The target is the WD repeat-containing protein DWA2 of Arabidopsis thaliana: MQGGSSGIGYGLKYQARCISDVKADRDHTSFLTGTLSLKEENEVHLLRLSSGGSELLCEGLFSHPNEIWDLASSPFDQRIFSTVFSTGDSYGAAIWQIPEPYGQSNSSTLECVASLDAHVGKINCVLWCPSGNSDKLISMDEQNLVFWSLDSSKKSAEVLSKESAGMRHSLSGGAWNPHDVNSVAATSESSIQFWDLRTMKKNNSIERAHVRNVDYNLKREHILVSADDESGIHLWDLRKTKFPVQELPGHTHWTWAVRCNPEYEELILSVGTDSAVNLWFASASSEHKTSESPVEASRQRVNPLLNSYTDYEDSVYGLAWSSREPWIFASLSYDGRVVIESVKPFLPRR

The starting binder is a 115-residue nanobody: QLQLVESGGGLVQAGGSLRLSCTASGRTYEMGWFRQGPGKEREFVASITGSGGSTYYADSVKGRFTISRDNAKNTLYLQMNSLKSEDTAVYYCAAEGWSYGLDSWGKGTRVTVSS

Predicted complex (target, then binder):
Amino acid sequence: MQGGSSGIGYGLKYQARCISDVKADRDHTSFLTGTLSLKEENEVHLLRLSSGGSELLCEGLFSHPNEIWDLASSPFDQRIFSTVFSTGDSYGAAIWQIPEPYGQSNSSTLECVASLDAHVGKINCVLWCPSGNSDKLISMDEQNLVFWSLDSSKKSAEVLSKESAGMRHSLSGGAWNPHDVNSVAATSESSIQFWDLRTMKKNNSIERAHVRNVDYNLKREHILVSADDESGIHLWDLRKTKFPVQELPGHTHWTWAVRCNPEYEELILSVGTDSAVNLWFASASSEHKTSESPVEASRQRVNPLLNSYTDYEDSVYGLAWSSREPWIFASLSYDGRVVIESVKPFLPRR
Amino acid sequence: QLQLVESGGGLVQAGGSLRLSCTASGRTYEMGWFRQGPGKEREFVASITGSGGSTYYADSVKGRFTISRDNAKNTLYLQMNSLKSEDTAVYYCAAEGWSYGLDSWGKGTRVTVSS
Repeated sequence: MQGGSSGIGYGLKYQARCISDVKADRDHTSFLTGTLSLKEENEVHLLRLSSGGSELLCEGLFSHPNEIWDLASSPFDQRIFSTVFSTGDSYGAAIWQIPEPYGQSNSSTLECVASLDAHVGKINCVLWCPSGNSDKLISMDEQNLVFWSLDSSKKSAEVLSKESAGMRHSLSGGAWNPHDVNSVAATSESSIQFWDLRTMKKNNSIERAHVRNVDYNLKREHILVSADDESGIHLWDLRKTKFPVQELPGHTHWTWAVRCNPEYEELILSVGTDSAVNLWFASASSEHKTSESPVEASRQRVNPLLNSYTDYEDSVYGLAWSSREPWIFASLSYDGRVVIESVKPFLPRR
Repeated sequence: QLQLVESGGGLVQAGGSLRLSCTASGRTYEMGWFRQGPGKEREFVASITGSGGSTYYADSVKGRFTISRDNAKNTLYLQMNSLKSEDTAVYYCAAEGWSYGLDSWGKGTRVTVSS
């Protein structure tokens, strides 16, 4: 019996953990991904979904010197992206430029625009400012946040400010608030911290262990989604963070990443180390409704799972919606398999 | 601070077997074994995913070595069979802690394969 894979596949030669939507590509639905080969030369692949939507084409193949643990495309320049990668005894980050011509089966050498070298500790992530001044970034090590201004034409990155988290929380990642460019959420082993970039101070936190990943809802200004190892997925109204406004089951093993859909505000994707991608319908509203009892609030936990994609051989670590075609997503499993899927069957009618 | 302690190294004749262990002081995600032979650079041996579902090996050890883990005990294993003199090295355990990246390392355990 021939089993039908519903998705479009592309294979990297090596293990991989990161994939990013190329939001700044206005002509094509494109993704960047990179390899995590522990002893082989590593690569960055620029992938484009064909105009018929039937295949994923490699439009660029670039050498990268070290294992790539994280990768993020600039939201405003399709040629600019960041990597977090091994430097031998530690991990660092750099900003790269794809050489011209962009998107024409390019295999030229990547140009390093800047190294993010203001950290004492291991760099864990790079976040791009989602709006406003497109030349701003945040990088995090275990204890510090560094706020940068990037000048691609001068190939430089300047530190605007640097601040310690003040304790050993092992900062691991975060998200930049698309509704307030001065606000960043940072994840740690014990909490989600909210930072004001104008003051470089924490102004709130949610105490929750092992939150791996967070994402802001692009349509619901105060809604943040979190994924953690123990309890799955939680939706938070940031005006009132004592309790989550909704809980989703997540995965049968660690929920590794969670992503709010950029256009359809109720759609959330998650990936996990159970080798699955789960599509959720999250109907939590921002109303502060006074359910008279916790029992009534918890009784609203119908199964919100719209679909589970399980045709993977390994843990799924990478996840990106397409901003250009918001019913399209890419997933990446550790064995280097990229899969493109459409969620059109699950979209709200009308 | 994640701490890793290797054990199980020793002297063994070619064709023999050894089992290495590595105990972690806390939660680990990806884990692996590396080795450094005399006068050589450190090289990858094997790795295993956090769930334990997938394993990866260097070509030089495929079919002879088996990596495994017991997450309940925070312990990583390397079963080494059909040992060769070229396998002589200090074997290091590496792990990904809460921050990603294989950046927590043990002090190593010595394996000597005599011919």

Numbering is sequential along each chain, with no antibody scheme. The site combines aromatic surfaces (target Trp69, Tyr91, Trp254, Trp256, Tyr334) with charged groups (target Lys122, Arg212, Asp229, Glu230, Asp314). The binder meets it mainly through residues 27–30, 49–56 and 96–103. Nothing here is measured; structures and outcomes alike are computed predictions.

Step 1 changes binder Thr49 to Ser, Gly50 to Pro and Leu102 to Phe, and this variant is predicted to gain affinity. Pro50 rests against target Trp254 and Thr273, where glycine made little contact. The other mutations give up packing: position 49 leaves target Tyr334, and position 102 leaves target Leu38 and Trp69. The proline, a rigid ring against an aromatic surface, is the plausible contributor, though it is not isolated. The variant becomes the current lead.

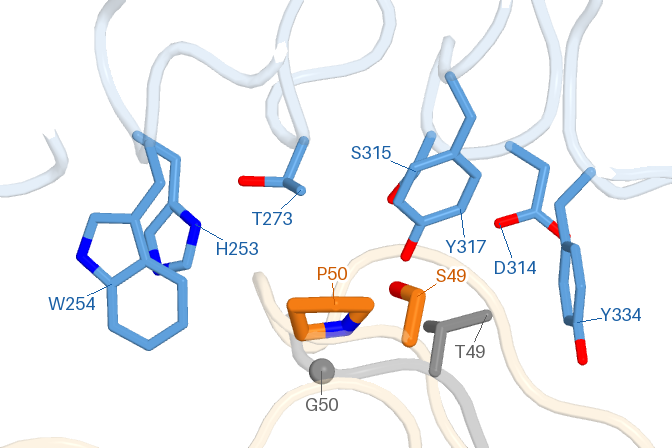
Gly50 to Pro and Thr49 to Ser, with old side chains gray, new ones orange, and target residues including Trp254, Thr273 and Tyr334 blue. Throughout, dashed lines are the polar contacts of just the one model drawn; the discussion ignores those that don't recur across predictions.

Step 2, binder Phe102 to Tyr, is modelled as a probable regression from the current lead. The phenylalanine only grazes target Tyr334, and the tyrosine does no more at target Leu38 and Tyr91. Binder Tyr100 also loses its backbone hydrogen bond to target Tyr91. The hydroxyl seems to buy nothing, and Phe102 stays.

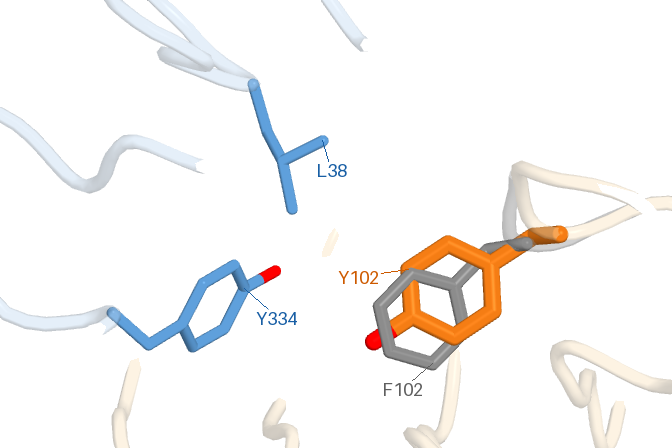
Phe102 to Tyr, with target Leu38 and Tyr334.

Step 3 takes binder Tyr29 to Glu, Glu30 to Ile and Trp98 to Tyr, and the computation gives far weaker binding. Tyr29 hydrogen-bonds to target Arg212 and Asp229; glutamate gives these up for target Tyr317. Ile30 replaces a hydrogen bond to that tyrosine with nonpolar contact. Tyr98 finds new hydrogen bonds but lacks the indole's packing against target Val211 and Arg212. The binder shifts, and its Arg27 loses salt bridges to target Asp229 and Glu230. A carboxylate near this acidic patch may be unwelcome, but the blame cannot be divided. None is kept.

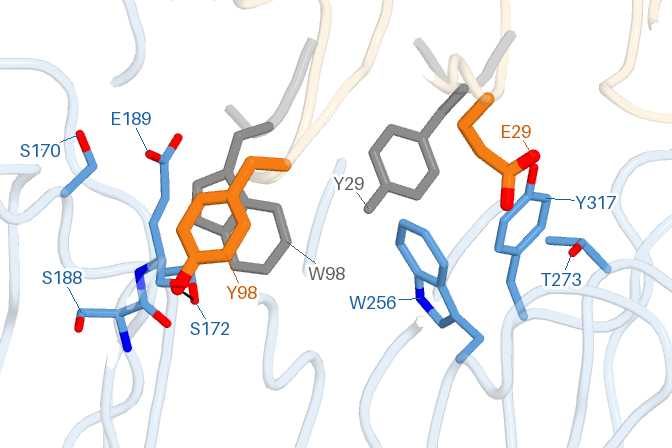
Trp98 to Tyr and Tyr29 to Glu, with target Ser172, Glu189, Trp256 and Tyr317.

Step 4 combines binder Gly32 to Ala, Phe102 to Leu and Ser104 to Tyr, with affinity estimated to be close to that of the current lead. None of the new residues holds a steady contact, and the old ones offered only a brush with target Tyr334, which fits the flat result. The lead is unchanged.

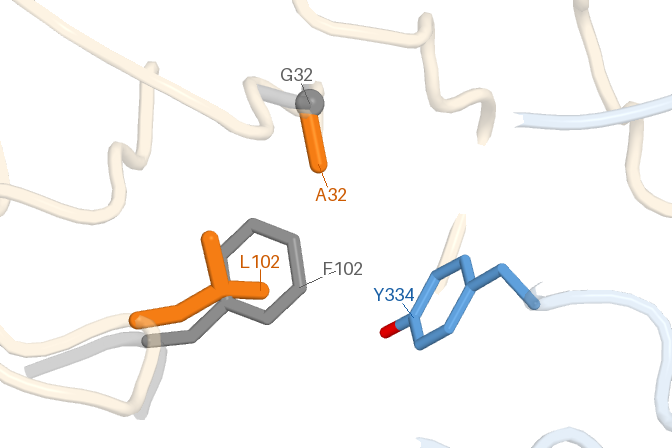
Phe102 to Leu and Gly32 to Ala, with target Tyr334.

In step 5, with binder Glu30 to Tyr, Trp98 to Ser, Ser99 to Arg and Tyr100 to Trp, predicted affinity falls steeply. The variant cannot be placed reliably on the target, so only the old contacts can be read. In the lead, Trp98 lies against a broad patch including target Ser172, His210 and Arg212, Ser99 hydrogen-bonds to target Glu142, Tyr100 leans on target Trp69, and Glu30 bonds to target Tyr317. Losing the large indole is an obvious suspect, but any of these could matter. The variant is dropped.

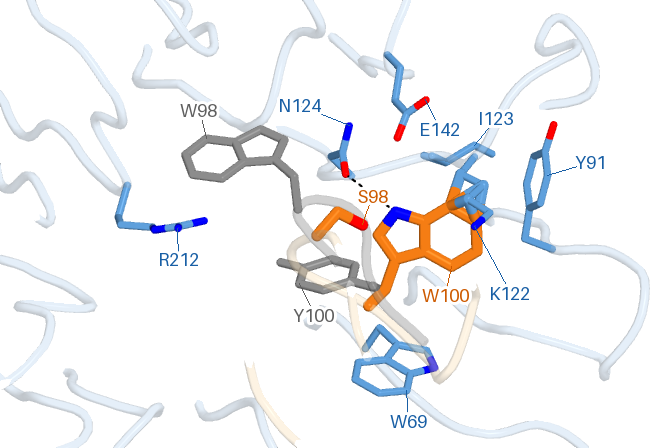
Tyr100 to Trp and Trp98 to Ser, with target Trp69, Asn124, Glu142 and Arg212.

Step 6 changes binder Ser49 to Asn, Gly52 to Ser, Phe102 to Leu and Ser104 to Tyr, and the variant is expected to gain affinity. Asn49 hydrogen-bonds to target Asp314 and Ser315, which the shorter serine hardly reached, and Ser52 adds a bond to the same aspartate. Leu102 settles on target Leu38 and Trp69, while Tyr104 makes no lasting contact. Those two mutations were part of the neutral step 4, so the new polar contacts are the likelier cause. All four carry forward.

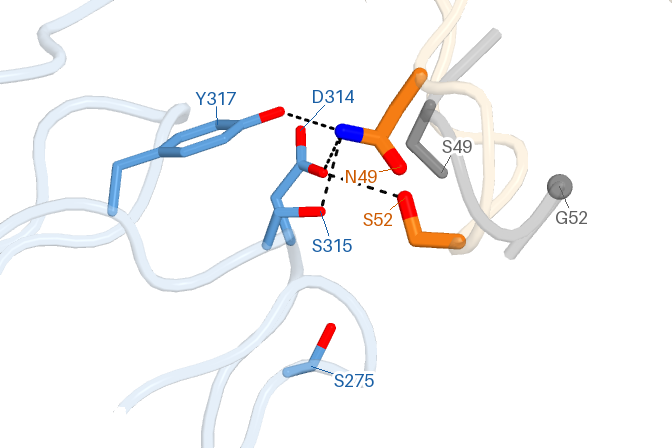
Ser49 to Asn and Gly52 to Ser, with target Ser275, Asp314, Ser315 and Tyr317.

Step 7, binder Tyr29 to Asn, Ser52 to Val and Tyr56 to Met, is a predicted regression. Asn29 lacks the tyrosine's hydrogen bonds to target Arg212 and Asp229 and its packing on target Trp256. Val52 and Met56 both forfeit hydrogen bonds to target Asp314. As in step 3, binder Arg27 loses its salt bridges, suggesting that Tyr29 helps hold this loop in position. The lead stands.

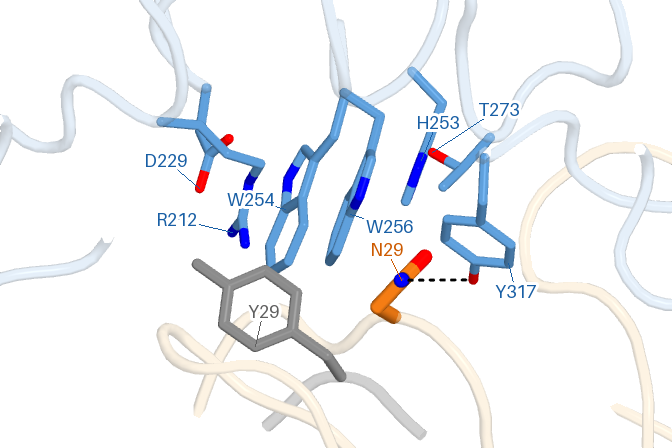
Tyr29 to Asn, with target Arg212, Asp229, Trp254, Trp256 and Tyr317.

For step 8, binder Tyr100 to Ile, the computation gives slightly tighter binding. Isoleucine preserves the contact with target Trp69 and the backbone hydrogen bond to target Lys122, while exchanging target Asp70 for Val84 and Asn124. A compact, branched hydrophobe may fit this partly nonpolar spot a little better. Ile100 joins the current lead.

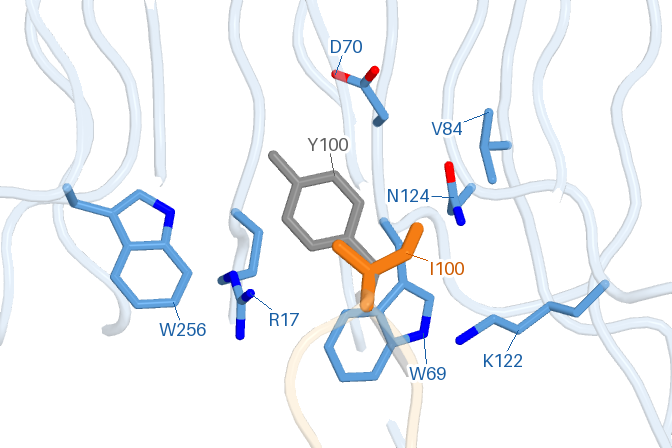
Tyr100 to Ile, with target Trp69, Asp70, Val84, Lys122 and Asn124.

Step 9 takes binder Ser52 to Gly, Ala95 to Thr and Ile100 to Tyr, and estimated affinity is probably lower than the current lead's. Gly52 gives up the bond to target Asp314, and position 95 has no steady contact either way. Tyr100 adds a hydrogen bond to the backbone of target Ile123, apparently without compensating, in keeping with step 8. These mutations are not retained.

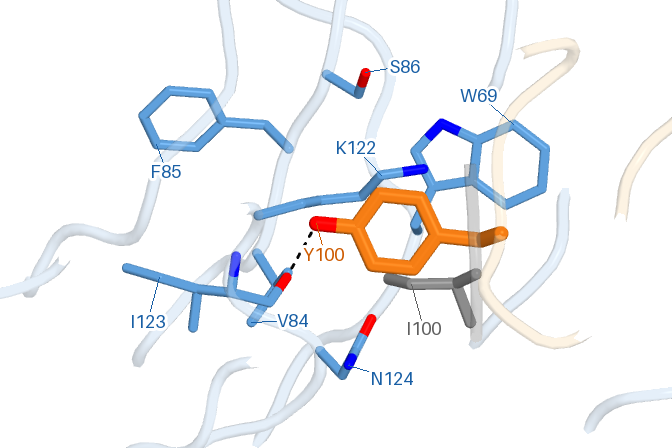
Ile100 to Tyr, with target Trp69, Val84, Lys122 and Ile123.

With step 10, binder Ser47 to Arg, predicted affinity stays level. The serine had no stable partner, whereas arginine lies along target Leu38 and forms a salt bridge with target Glu67. Meanwhile, binder Asn49 loses its bond to target Asp314, and binder Glu41 comes near the like-charged target Glu40. Gains and losses may cancel, and the lead is unchanged.

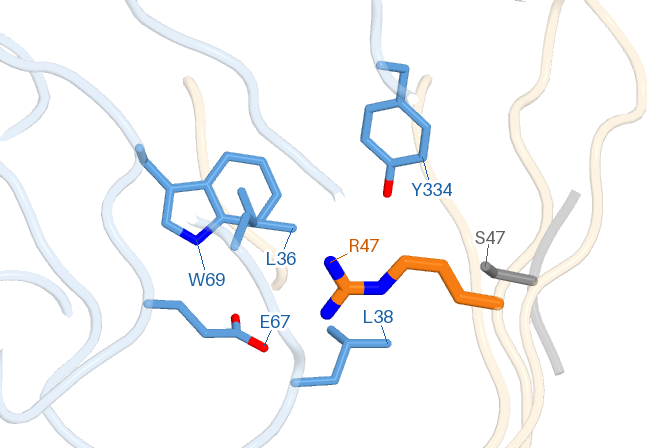
Ser47 to Arg, with target Leu38, Glu67, Trp69 and Tyr334.

Step 11 changes binder Ser51 to Thr, Ser52 to Gly and Ile100 to Tyr, and the variant is predicted to keep about the same affinity. Thr51 still touches target His253 but loses the serine's bond to the backbone of target Thr273. Positions 52 and 100 behave much as in step 9, and the contacts do not explain why this combination escapes a penalty. It is not adopted.

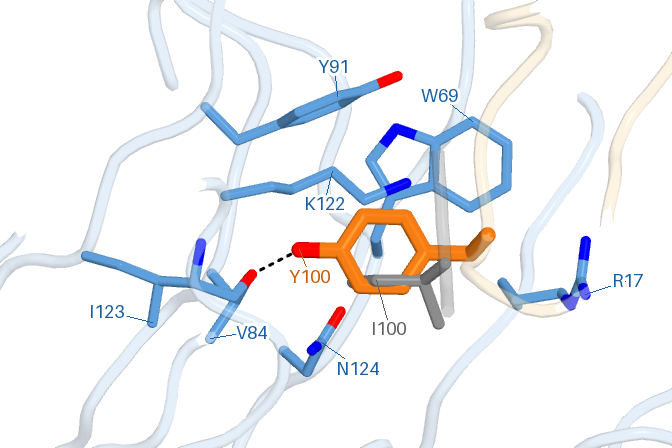
Ile100 to Tyr, with target Trp69, Tyr91, Ile123 and Asn124.

Step 12, binder Ser52 to Gly, Ile100 to Tyr and Leu102 to Phe, is modelled as a regression. The first two again trade a bond to target Asp314 for one to target Ile123. Phe102 abandons leucine's packing on target Leu38 and Trp69 and its backbone bond to target Tyr91. The ring may fit poorly in this setting, although step 1 improved with it present. The lead stands.

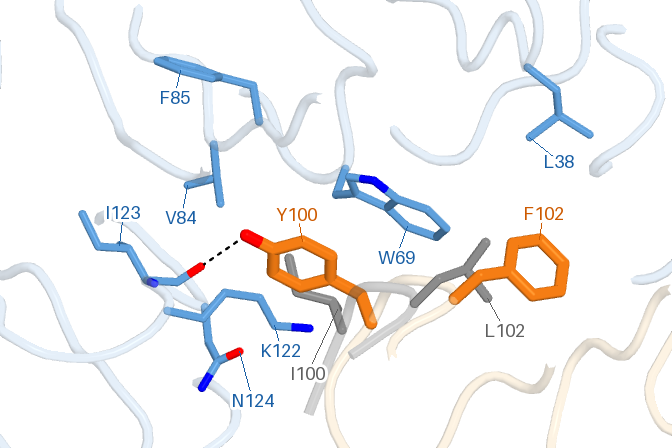
Ile100 to Tyr and Leu102 to Phe, with target Leu38, Trp69, Val84 and Ile123.

Step 13 pairs binder Ser47 to Arg with Ser52 to Gly, and the computation gives tighter binding. Arg47 now forms a salt bridge with target Asp314, hydrogen-bonds to target Gln15 and lies against target Tyr334. Binder positions 49 and 52 both release that aspartate. Since only Gly52 distinguishes this variant from step 10, removing the serine plausibly frees the carboxylate for arginine. The pair enters the current lead.

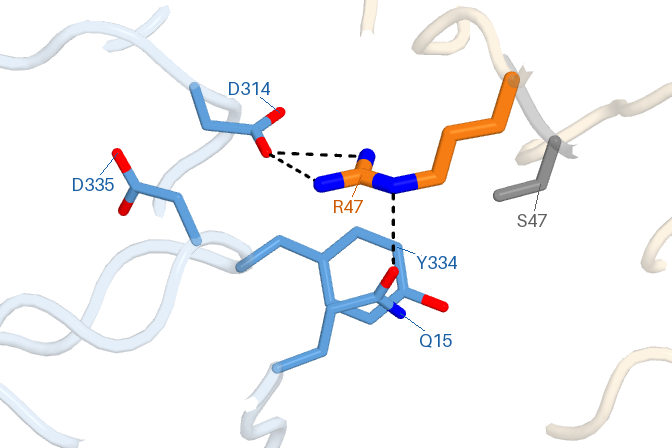
Ser47 to Arg, with target Gln15, Asp314, Tyr334 and Asp335.

For step 14, binder Gly101 to Val, affinity is estimated to be lower than the current lead's. Valine presses on target Trp69 and Tyr91, which glycine only skimmed, but neighbouring binder Ile100 loses its contact with that tryptophan and its backbone bond to target Lys122. Glycine's small size or backbone freedom probably lets the loop seat, and it stays.

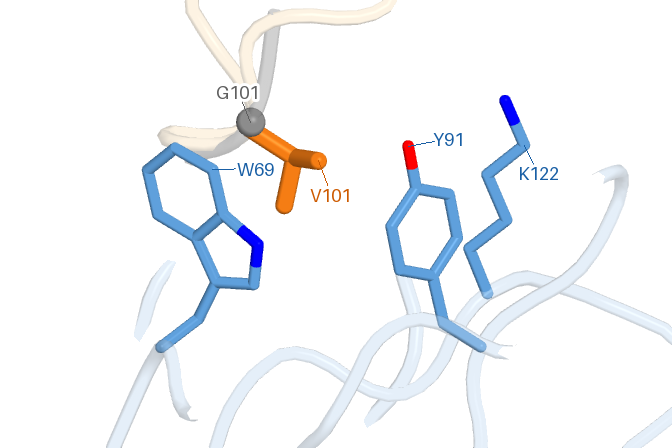
Gly101 to Val, with target Trp69, Tyr91 and Lys122.

The best design comes from step 13 and is predicted to bind far better than the start. Its net mutations are Ser47 to Arg, Thr49 to Asn, Gly50 to Pro, Tyr100 to Ile and Ser104 to Tyr, the last possibly a passenger.

Its sequence is: QLQLVESGGGLVQAGGSLRLSCTASGRTYEMGWFRQGPGKEREFVARINPSGGSTYYADSVKGRFTISRDNAKNTLYLQMNSLKSEDTAVYYCAAEGWSIGLDYWGKGTRVTVSS

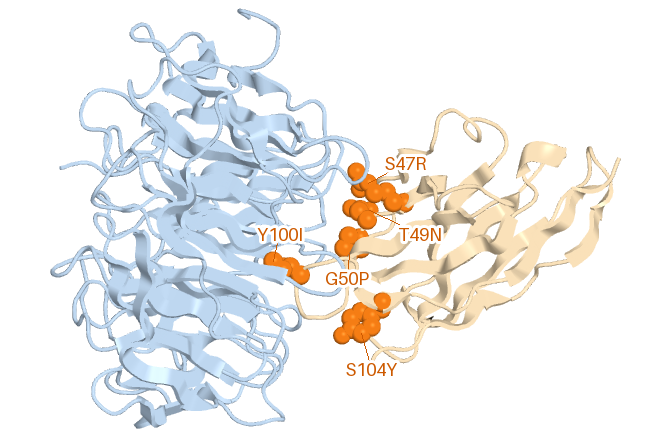
The final complex, with the target pale blue, the binder pale orange and side chains that differ from the start as orange spheres.

The predictions favor a binder that keeps its aromatic anchors: Tyr29 against target Asp229, Trp254 and Trp256, and Trp98 in the patch around target Ser172 and Arg212. Every variant replacing either fares worse, though neither is changed alone. They also favor complementary charges, with binder Arg27 at target Asp229 and Glu230, and binder Arg47, accompanied by Gly52, at target Asp314. Binder Glu96 and Asp103 pair with target Arg17 and Lys122 but remain untested.

Around these, the favored binder has a polar Asn49 for target Ser315, Pro50 against target Trp254 and, by a slight margin, a branched hydrophobe at 100 beside target Trp69, followed by glycine. The predictions argue against bulk at binder position 101, rewriting the 98–100 stretch wholesale, and adding contacts that displace a neighbour's existing ones.